The target is a PAS fold domain-containing protein from Alistipes sp. CAG:831.

Target sequence: MRERAESMSYEIIHNSPNGVIVLDDSMRIVEINAKAREVLGIPLDGSLKGMPAMDYFDASDYVIAYNTGRNTEKGKVYIPKTQSYINLSINVLKNQHIVFAIVKDITSQVNYEDKLTSVKLETLETTDNVIKKQMRVAQEIASLLGETTAETKVALLKLKEIFQKE

Starting nanobody (VHH), numbered sequentially along the chain: QVQLVESGGGLVQAGGSLRLSCAASGFTFSNYDMYWYRQAPGKEREWVAAIRSNPITTEYADSVKGRFTISRDNAKNTVYLQMNSLKPEDTAVYYCYVGAYGPYWGQGTQVTVSA

Structure prediction before any mutation:
Amino acid sequence: MRERAESMSYEIIHNSPNGVIVLDDSMRIVEINAKAREVLGIPLDGSLKGMPAMDYFDASDYVIAYNTGRNTEKGKVYIPKTQSYINLSINVLKNQHIVFAIVKDITSQVNYEDKLTSVKLETLETTDNVIKKQMRVAQEIASLLGETTAETKVALLKLKEIFQKE
Amino acid sequence: QVQLVESGGGLVQAGGSLRLSCAASGFTFSNYDMYWYRQAPGKEREWVAAIRSNPITTEYADSVKGRFTISRDNAKNTVYLQMNSLKPEDTAVYYCYVGAYGPYWGQGTQVTVSA
Repeated sequence: MRERAESMSYEIIHNSPNGVIVLDDSMRIVEINAKAREVLGIPLDGSLKGMPAMDYFDASDYVIAYNTGRNTEKGKVYIPKTQSYINLSINVLKNQHIVFAIVKDITSQVNYEDKLTSVKLETLETTDNVIKKQMRVAQEIASLLGETTAETKVALLKLKEIFQKE
Repeated sequence: QVQLVESGGGLVQAGGSLRLSCAASGFTFSNYDMYWYRQAPGKEREWVAAIRSNPITTEYADSVKGRFTISRDNAKNTVYLQMNSLKPEDTAVYYCYVGAYGPYWGQGTQVTVSA
């Protein structure tokens, strides 16, 4: 029963679509799955069990959470090593002498949001340029309409030329 | 080329005070949380205090709460640790730390508190 439960726990952790990190009360690694290692830029070869977390990644929030007994949620944390963005959920199990985190890679969502914002800014700039062009034409018409009747034909021909250059 | 340089350590009698400084360079200091750790002889490094970058907030280990104050000056790229009511148990090498670019430690400054 214990061996089956441990095997199931291992499979759940290591098949998770999210990064999973489990540290003991000395901030040594109890478990770290491949997804967490990928997002944090830790080589996937070899076991990290028993190694100090601070040698491989910034575990300061885990230290604080464990020592204060308070769970921590951090959104949109940037990981420079992998150019990734994560949501980090740190949970303290003081009675079990562990702290664990769920690391959700949100890089695609952040990149999509940035791309959407860039498209919106480009659209606003294009719309502004069209408005400025139409205002310039309107000002030209107003200026030309202030002239005599003989000049009205010239003004209309000039406007025709402006539109045909489009 | 993150650099963290601690200073202000020394010998002080119990009940005394010291102020540690950590000068930081090689990164945008104002964007990152900063930390103080300490290591007594024969012991593992332990967390002492943290100061967040935005909003600026502080956290302390229970053993130093009420006696130590962490602060930062973003214009000078410097974090401070004001240590009051020092005890012999506070004797350790004190390290400045930032983790966002990878784990970066300063070289440490020795604090010795005599009875």

All structures and binding outcomes here are computed predictions, not measurements.

The first candidate carries Tyr97→His in CDR3, and its predicted binding far outperforms the starting design. Tyr97 packs against the target's Met54 and Asp58 and hydrogen-bonds to Asp58. Histidine keeps that bond with less packing, while the binder's Tyr35 gains a hydrogen bond to the target's Asp61. The smaller polar ring may let neighboring residues settle into better positions. This candidate becomes the current lead.

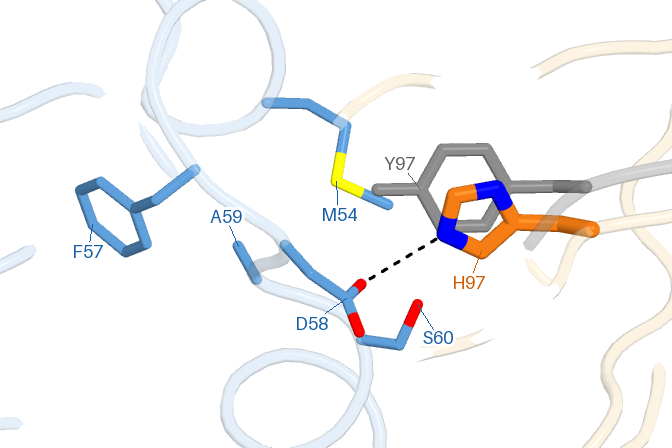
Tyr97→His beside the target's Met54, Asp58 and Ser60, with the old side chain gray, the new one orange and target residues blue. These views use one predicted model apiece and draw its polar contacts as dashes; the discussion ignores those that don't recur across predictions.

Asp33→Asn, in CDR1, is predicted to be a large regression from the current lead. Asp33 forms a salt bridge with the target's Lys74, despite lying near the like-charged Asp61. Asparagine is similar in shape but neutral, so the lost charge may matter. The variant has no reliable pose in which to check this, and it is dropped.

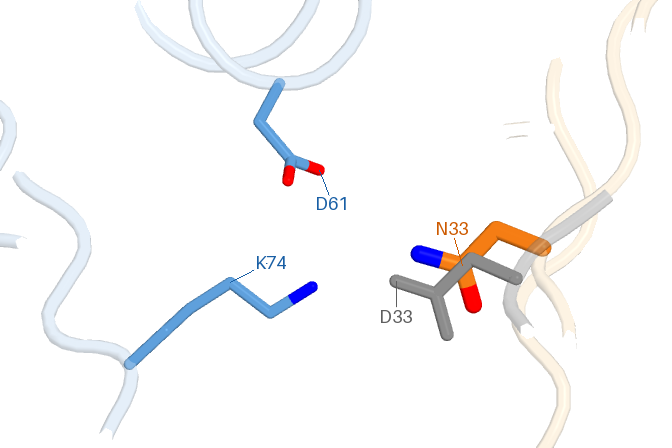
Asp33→Asn with the target's Asp61 and Lys74.

With Ala100→Leu in CDR3, the modelled complex binds about as tightly as the current lead. Alanine only grazes the target's Asp58, Tyr78 and Pro80, and leucine likewise just brushes Asp58 and Pro80. The binder's Tyr101 shifts from the target's Pro80 to Val77 and Ile79. The extra bulk apparently finds nothing to fill, so Ala100 stays.

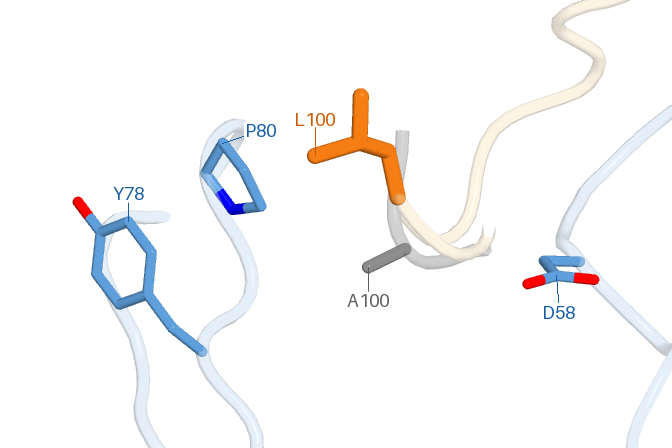
Ala100→Leu near the target's Asp58, Tyr78 and Pro80.

Relative to the current lead, Arg52→Asp in CDR2 is predicted to disfavor complex formation. Arginine pairs with the target's Asp61, though it also sits near the positive Lys74. Aspartate makes no lasting contact, and a salt bridge gained between the binder's Glu59 and the target's Arg70 does not compensate. A short acid probably offers little to a surface bearing Asp61. Arg52 is retained.

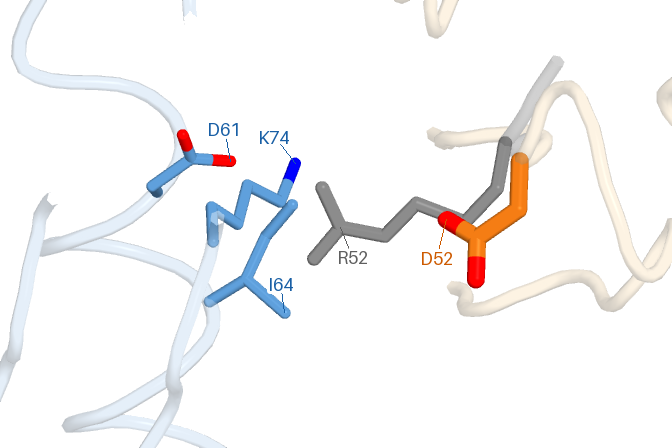
Arg52→Asp with the target's Asp61, Ile64 and Lys74.

Given Tyr35→Phe in CDR1 and Ala50→Val in CDR2, expected binding is essentially unaltered. Phe35 still rests on the target's helical Ser60 and Ile64 but lacks the hydroxyl that bonded to Asp61. Valine packs against Ile64, which alanine hardly reaches, and the binder's Glu59 again pairs with the target's Arg70. Gains and losses may cancel, or each may be small. Neither mutation is kept.

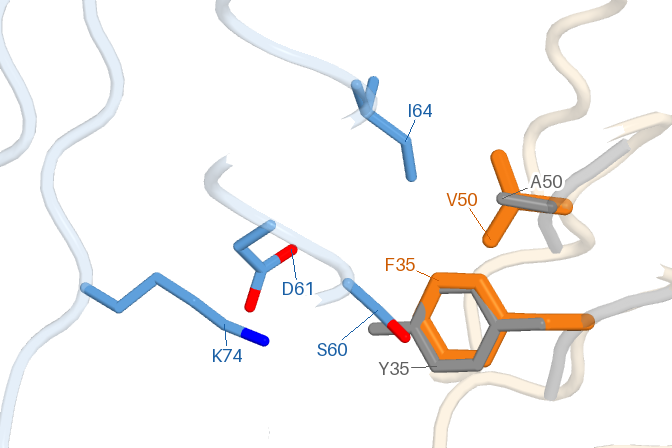
Tyr35→Phe and Ala50→Val around the target's Ser60, Asp61 and Ile64.

The Ile56→Ser variant, changed in CDR2, parallels the current lead in predicted binding. Neither side chain holds a contact with the target, which probably explains why a polar residue can replace a hydrophobic one. The binder's Tyr101 slips off the target's Pro80 at no evident cost. The lead stands.

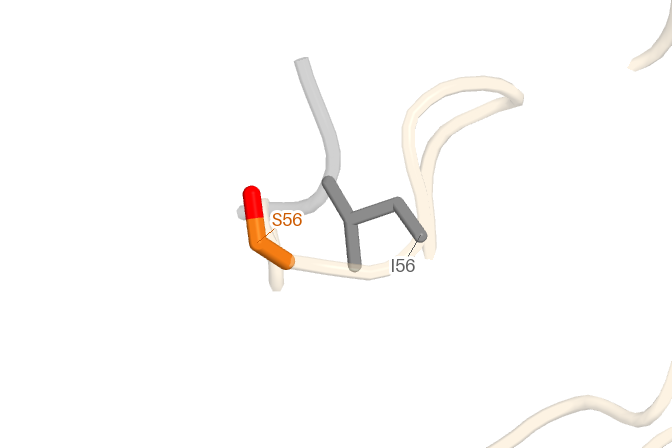
Ile56→Ser, with no target residue close enough to be drawn.

Tyr35→Phe returns alongside Glu59→Leu in CDR2, and the prediction is a steep regression. In the current lead, both original residues pack on the target's Ile64, and Tyr35 also touches Ser60 and bonds to Asp61. The variant cannot be placed with confidence. Phe35 was tolerated with Val50, so the trouble may be Leu59 or this particular pairing. Both mutations are discarded.

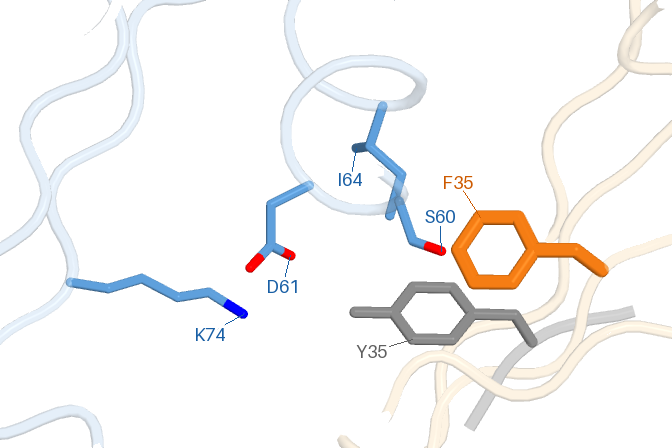
Tyr35→Phe beside the target's Ser60, Asp61 and Ile64.

The complex carrying Glu59→Tyr is predicted to bind more tightly than the current lead. Glutamate packs on the target's Ile64, whereas tyrosine covers both Ile64 and Thr68, one helical turn along. A broad ring plausibly suits these side chains better than a carboxylate does. Meanwhile, the binder's Tyr101 leaves the target's Pro80, packs on Val77, and hydrogen-bonds to Asp61 and, through a backbone interaction, to Asp58. This is the new lead.

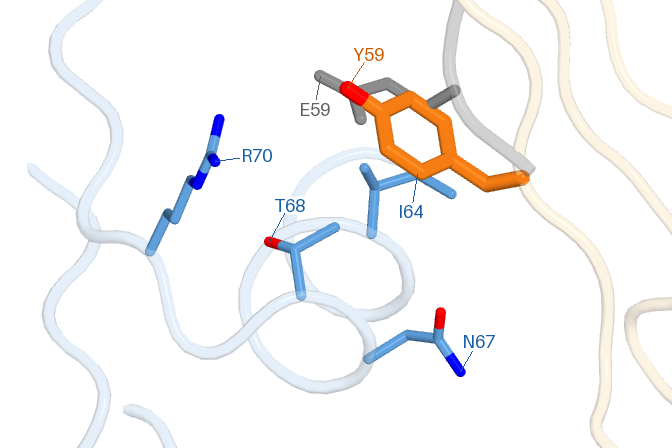
Glu59→Tyr near the target's Ile64, Asn67, Thr68 and Arg70.

Arg52→Ser with the reversion His97→Tyr strongly disfavors complex formation in the model. The pair removes the arginine's salt bridge to the target's Asp61 and replaces a histidine that, in the current lead, packs on Met54 and Asp58 and bonds to Asp58 and Ser60. No dependable pose emerges. The result fits the earlier preference for His97, but the two effects cannot be separated. The candidate is set aside.

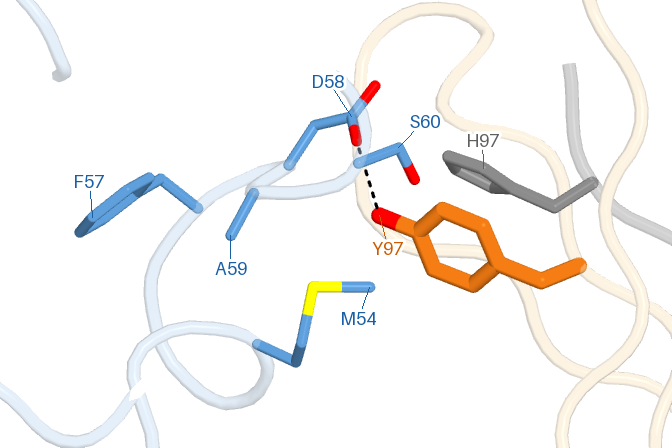
His97→Tyr with the target's Met54, Asp58 and Ser60.

Given Arg52→Phe and, in CDR3, Pro103→Leu, the model expects improved binding. Phenylalanine trades the salt bridge with the target's Asp61 for packing on Ile64. Leucine reaches the target's Tyr56 and Phe57, where proline had no stable contact. Elsewhere, the binder's Asp33, Ala50 and Tyr101 lose their contacts with the target's Lys74, Ile64 and Leu88, respectively. New hydrophobic burial seems to outweigh these losses, though neither mutation can be credited alone. Both enter the current lead.

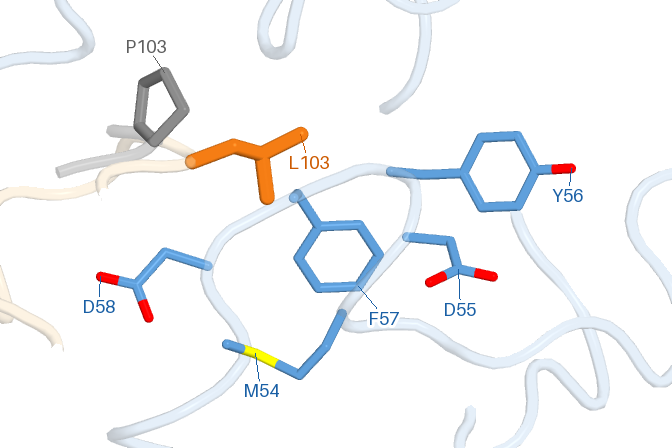
Pro103→Leu beside the target's Met54, Tyr56 and Phe57.

Predicted binding of the Tyr59→Ile variant is on a par with the current lead. Isoleucine keeps the packing on the target's Thr68 and gives up Ile64. An aromatic ring therefore seems optional here, perhaps because the binder's Phe52 now helps cover that target residue. Tyr59 stays.

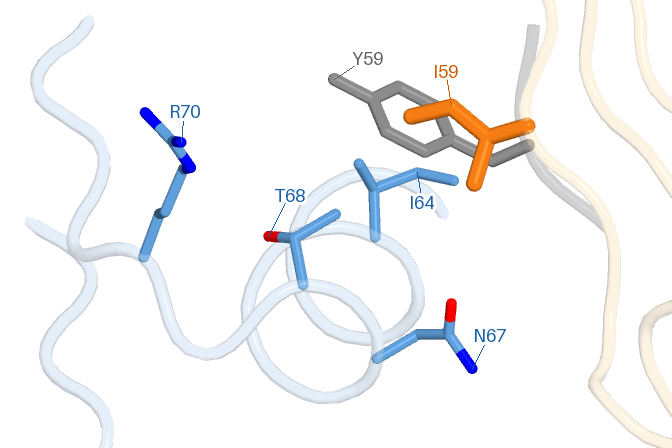
Tyr59→Ile near the target's Ile64 and Thr68.

Val98→Asn with Leu103→Phe, both in CDR3, marks a large predicted regression. Residue 98 only skims the target's Asp58 in either form. Phe103 extends leucine's contacts with the target's Tyr56 and Phe57 to Asp55 and Asp58. However, the binder's His97 loses its bond to the target's Ser60, and Tyr101 loses the backbone bond to Asp58 and its packing on Asp61. Either mutation could be displacing the loop, and the wider contact at 103 does not make up for it. Neither is carried forward.

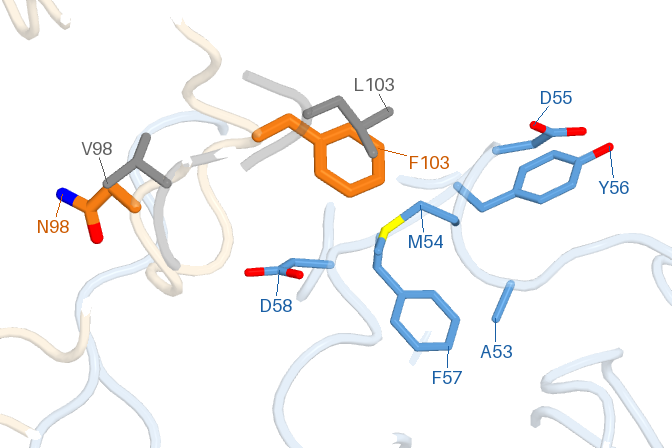
Leu103→Phe and Val98→Asn by the target's Asp55, Tyr56, Phe57 and Asp58.

The complex with Tyr35→Asn and Tyr101→Arg is expected to bind far less tightly than the current lead. Tyr35 lies on the target's Ser60 and Ile64, while Tyr101 links Asp58 and Asp61 with the strand residues Val77 and Ile79. Losing both rings plausibly removes much of the close fit, even though arginine might seem suited to the acids. The pose is too uncertain to assign blame, and both tyrosines remain.

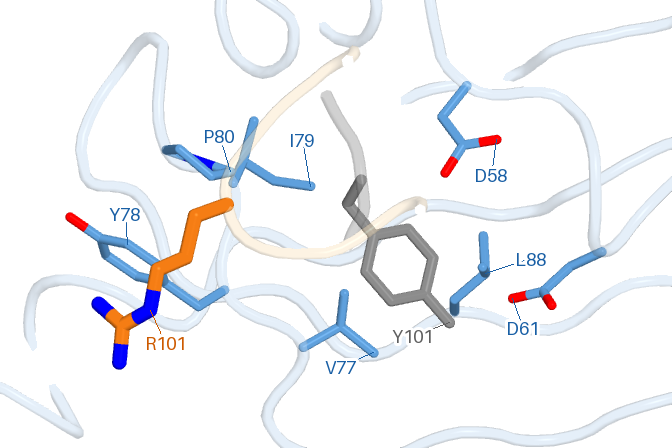
Tyr101→Arg laid onto the earlier design's pose, near the target's Asp58, Asp61, Val77 and Ile79.

Relative to the current lead, Gly99→Lys in CDR3 is predicted to disfavor the complex severely. Glycine makes only glancing contact with the target's Asp58, and the lysine variant yields no trustworthy pose. Despite the nearby negative charge, there may be no room for a long side chain, or the loop may need glycine's backbone freedom. Gly99 stays.

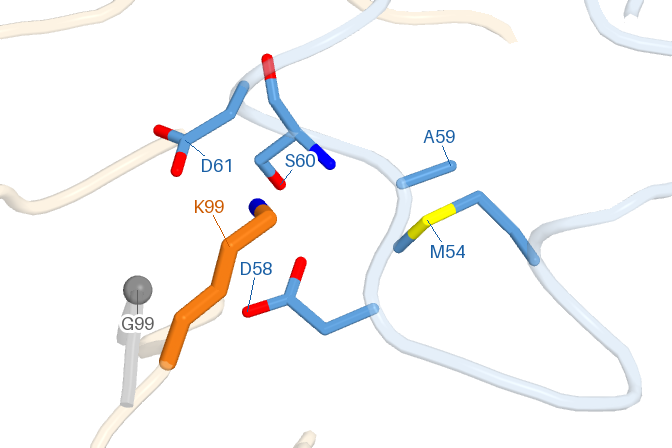
Gly99→Lys laid onto the earlier design's pose, near the target's Asp58, Ser60 and Asp61.

Given Tyr101→Ala alone, expected binding is greatly diminished. Alanine touches the target's Ile79 and Pro80, but the bonds to Asp58 and Asp61 and the packing on Asp61 and Val77 disappear. The binder's Leu103 shifts from the target's Tyr56 to Asp58. The binder's Asp33 and Ala50 regain the target's Lys74 and Ile64 without rescuing the result. Tyrosine appears to anchor the loop, and it is retained.

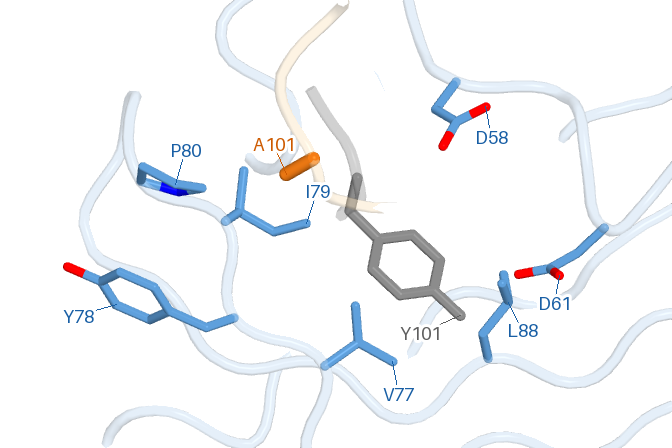
Tyr101→Ala with the target's Asp58, Asp61, Val77, Ile79 and Pro80.

The Tyr101→Asn variant also falls far short of the current lead in predicted binding. Asparagine packs only on the target's Pro80 and reproduces none of tyrosine's hydrogen bonds. The binder's Asp33 and Ala50 recover the same contacts as with alanine, and Leu103 picks up the target's Met54. Polarity seems insufficient without the ring's reach and surface. The lead is unchanged.

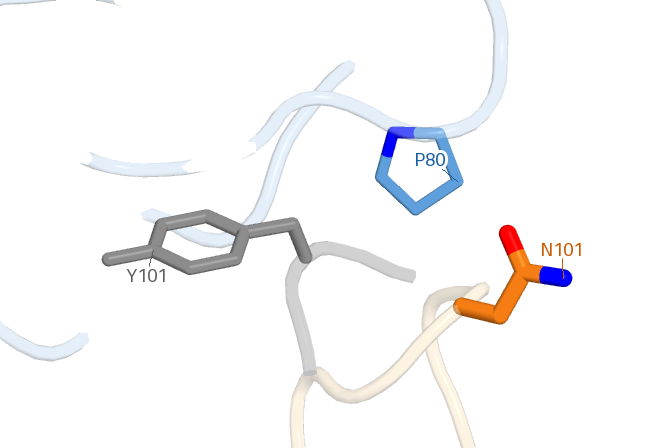
Tyr101→Asn by the target's Pro80, with the old binder laid onto the new pose.

Tyr59→Phe registers no real predicted change from the current lead. Phenylalanine packs on the target's Ile64 and Thr68 just as tyrosine does, suggesting that the hydroxyl adds little. Together with the isoleucine result, this points to nonpolar packing as the position's role. Tyr59 is kept.

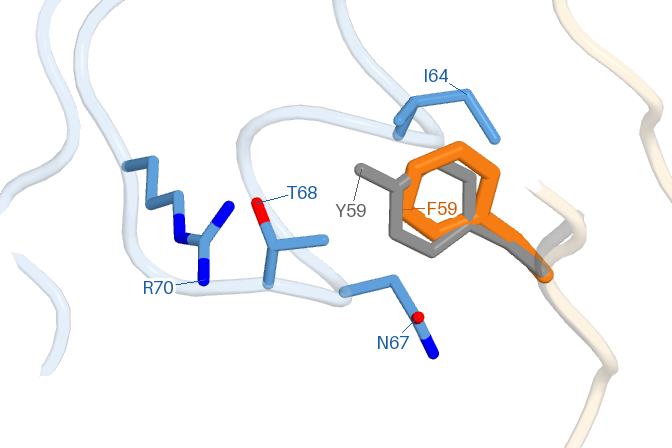
Tyr59→Phe near the target's Ile64 and Thr68.

The complex carrying Asp33→Trp and Leu103→Ile is modelled to bind much less tightly than the current lead. Asp33 now scarcely meets the target's Lys74, so a lost salt bridge is a poor explanation. Tryptophan may be too bulky, or isoleucine's branching may spoil the fit leucine has against the target's Tyr56 and Phe57. With no credible pose, the cause stays open, and the pair is dropped.

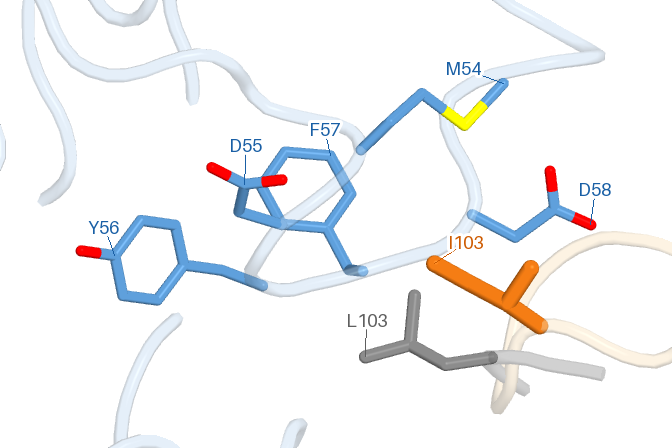
Leu103→Ile beside the target's Tyr56 and Phe57.

The best design overall combines Arg52→Phe, Glu59→Tyr, Tyr97→His and Pro103→Leu. It is predicted to bind far better than the starting nanobody, with a confidently modelled interface.

Final sequence: QVQLVESGGGLVQAGGSLRLSCAASGFTFSNYDMYWYRQAPGKEREWVAAIFSNPITTYYADSVKGRFTISRDNAKNTVYLQMNSLKPEDTAVYYCHVGAYGLYWGQGTQVTVSA

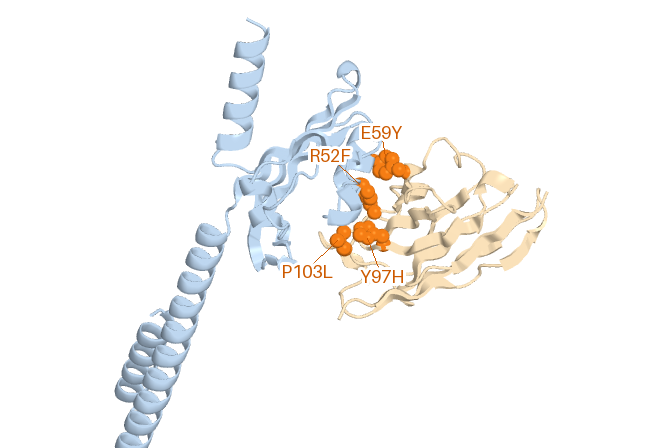
The whole final complex, with the target pale blue, the binder pale orange and the side chains that differ from the start as orange spheres.

The predictions favor a binder that covers the target's Ile64 and its helical neighbors with mostly nonpolar side chains, here Tyr35, framework Trp47, Phe52 and Tyr59. Position 59 accepts tyrosine, phenylalanine or isoleucine, although leucine fares badly when paired with Phe35. In CDR3, they favor a compact histidine at 97, bonding to the target's Asp58 and Ser60, and a tyrosine at 101, joining Asp58 and Asp61 to Val77 and Ile79. Leucine at 103, gained together with Phe52, covers the target's Tyr56 and Phe57. The framework completes the surface, with Tyr37 and Trp105 on the target's Met54 and Glu44 paired with its Arg28.

The predictions argue against shrinking the binder's Tyr101, putting lysine at Gly99 or placing aspartate at 52. They also favor keeping Asp33, though its contacts do not fully explain why. Phenylalanine and isoleucine at 103 appear only in unfavorable pairs and warrant caution, while the mutations tried at binder positions 56 and 100 offer no predicted gain.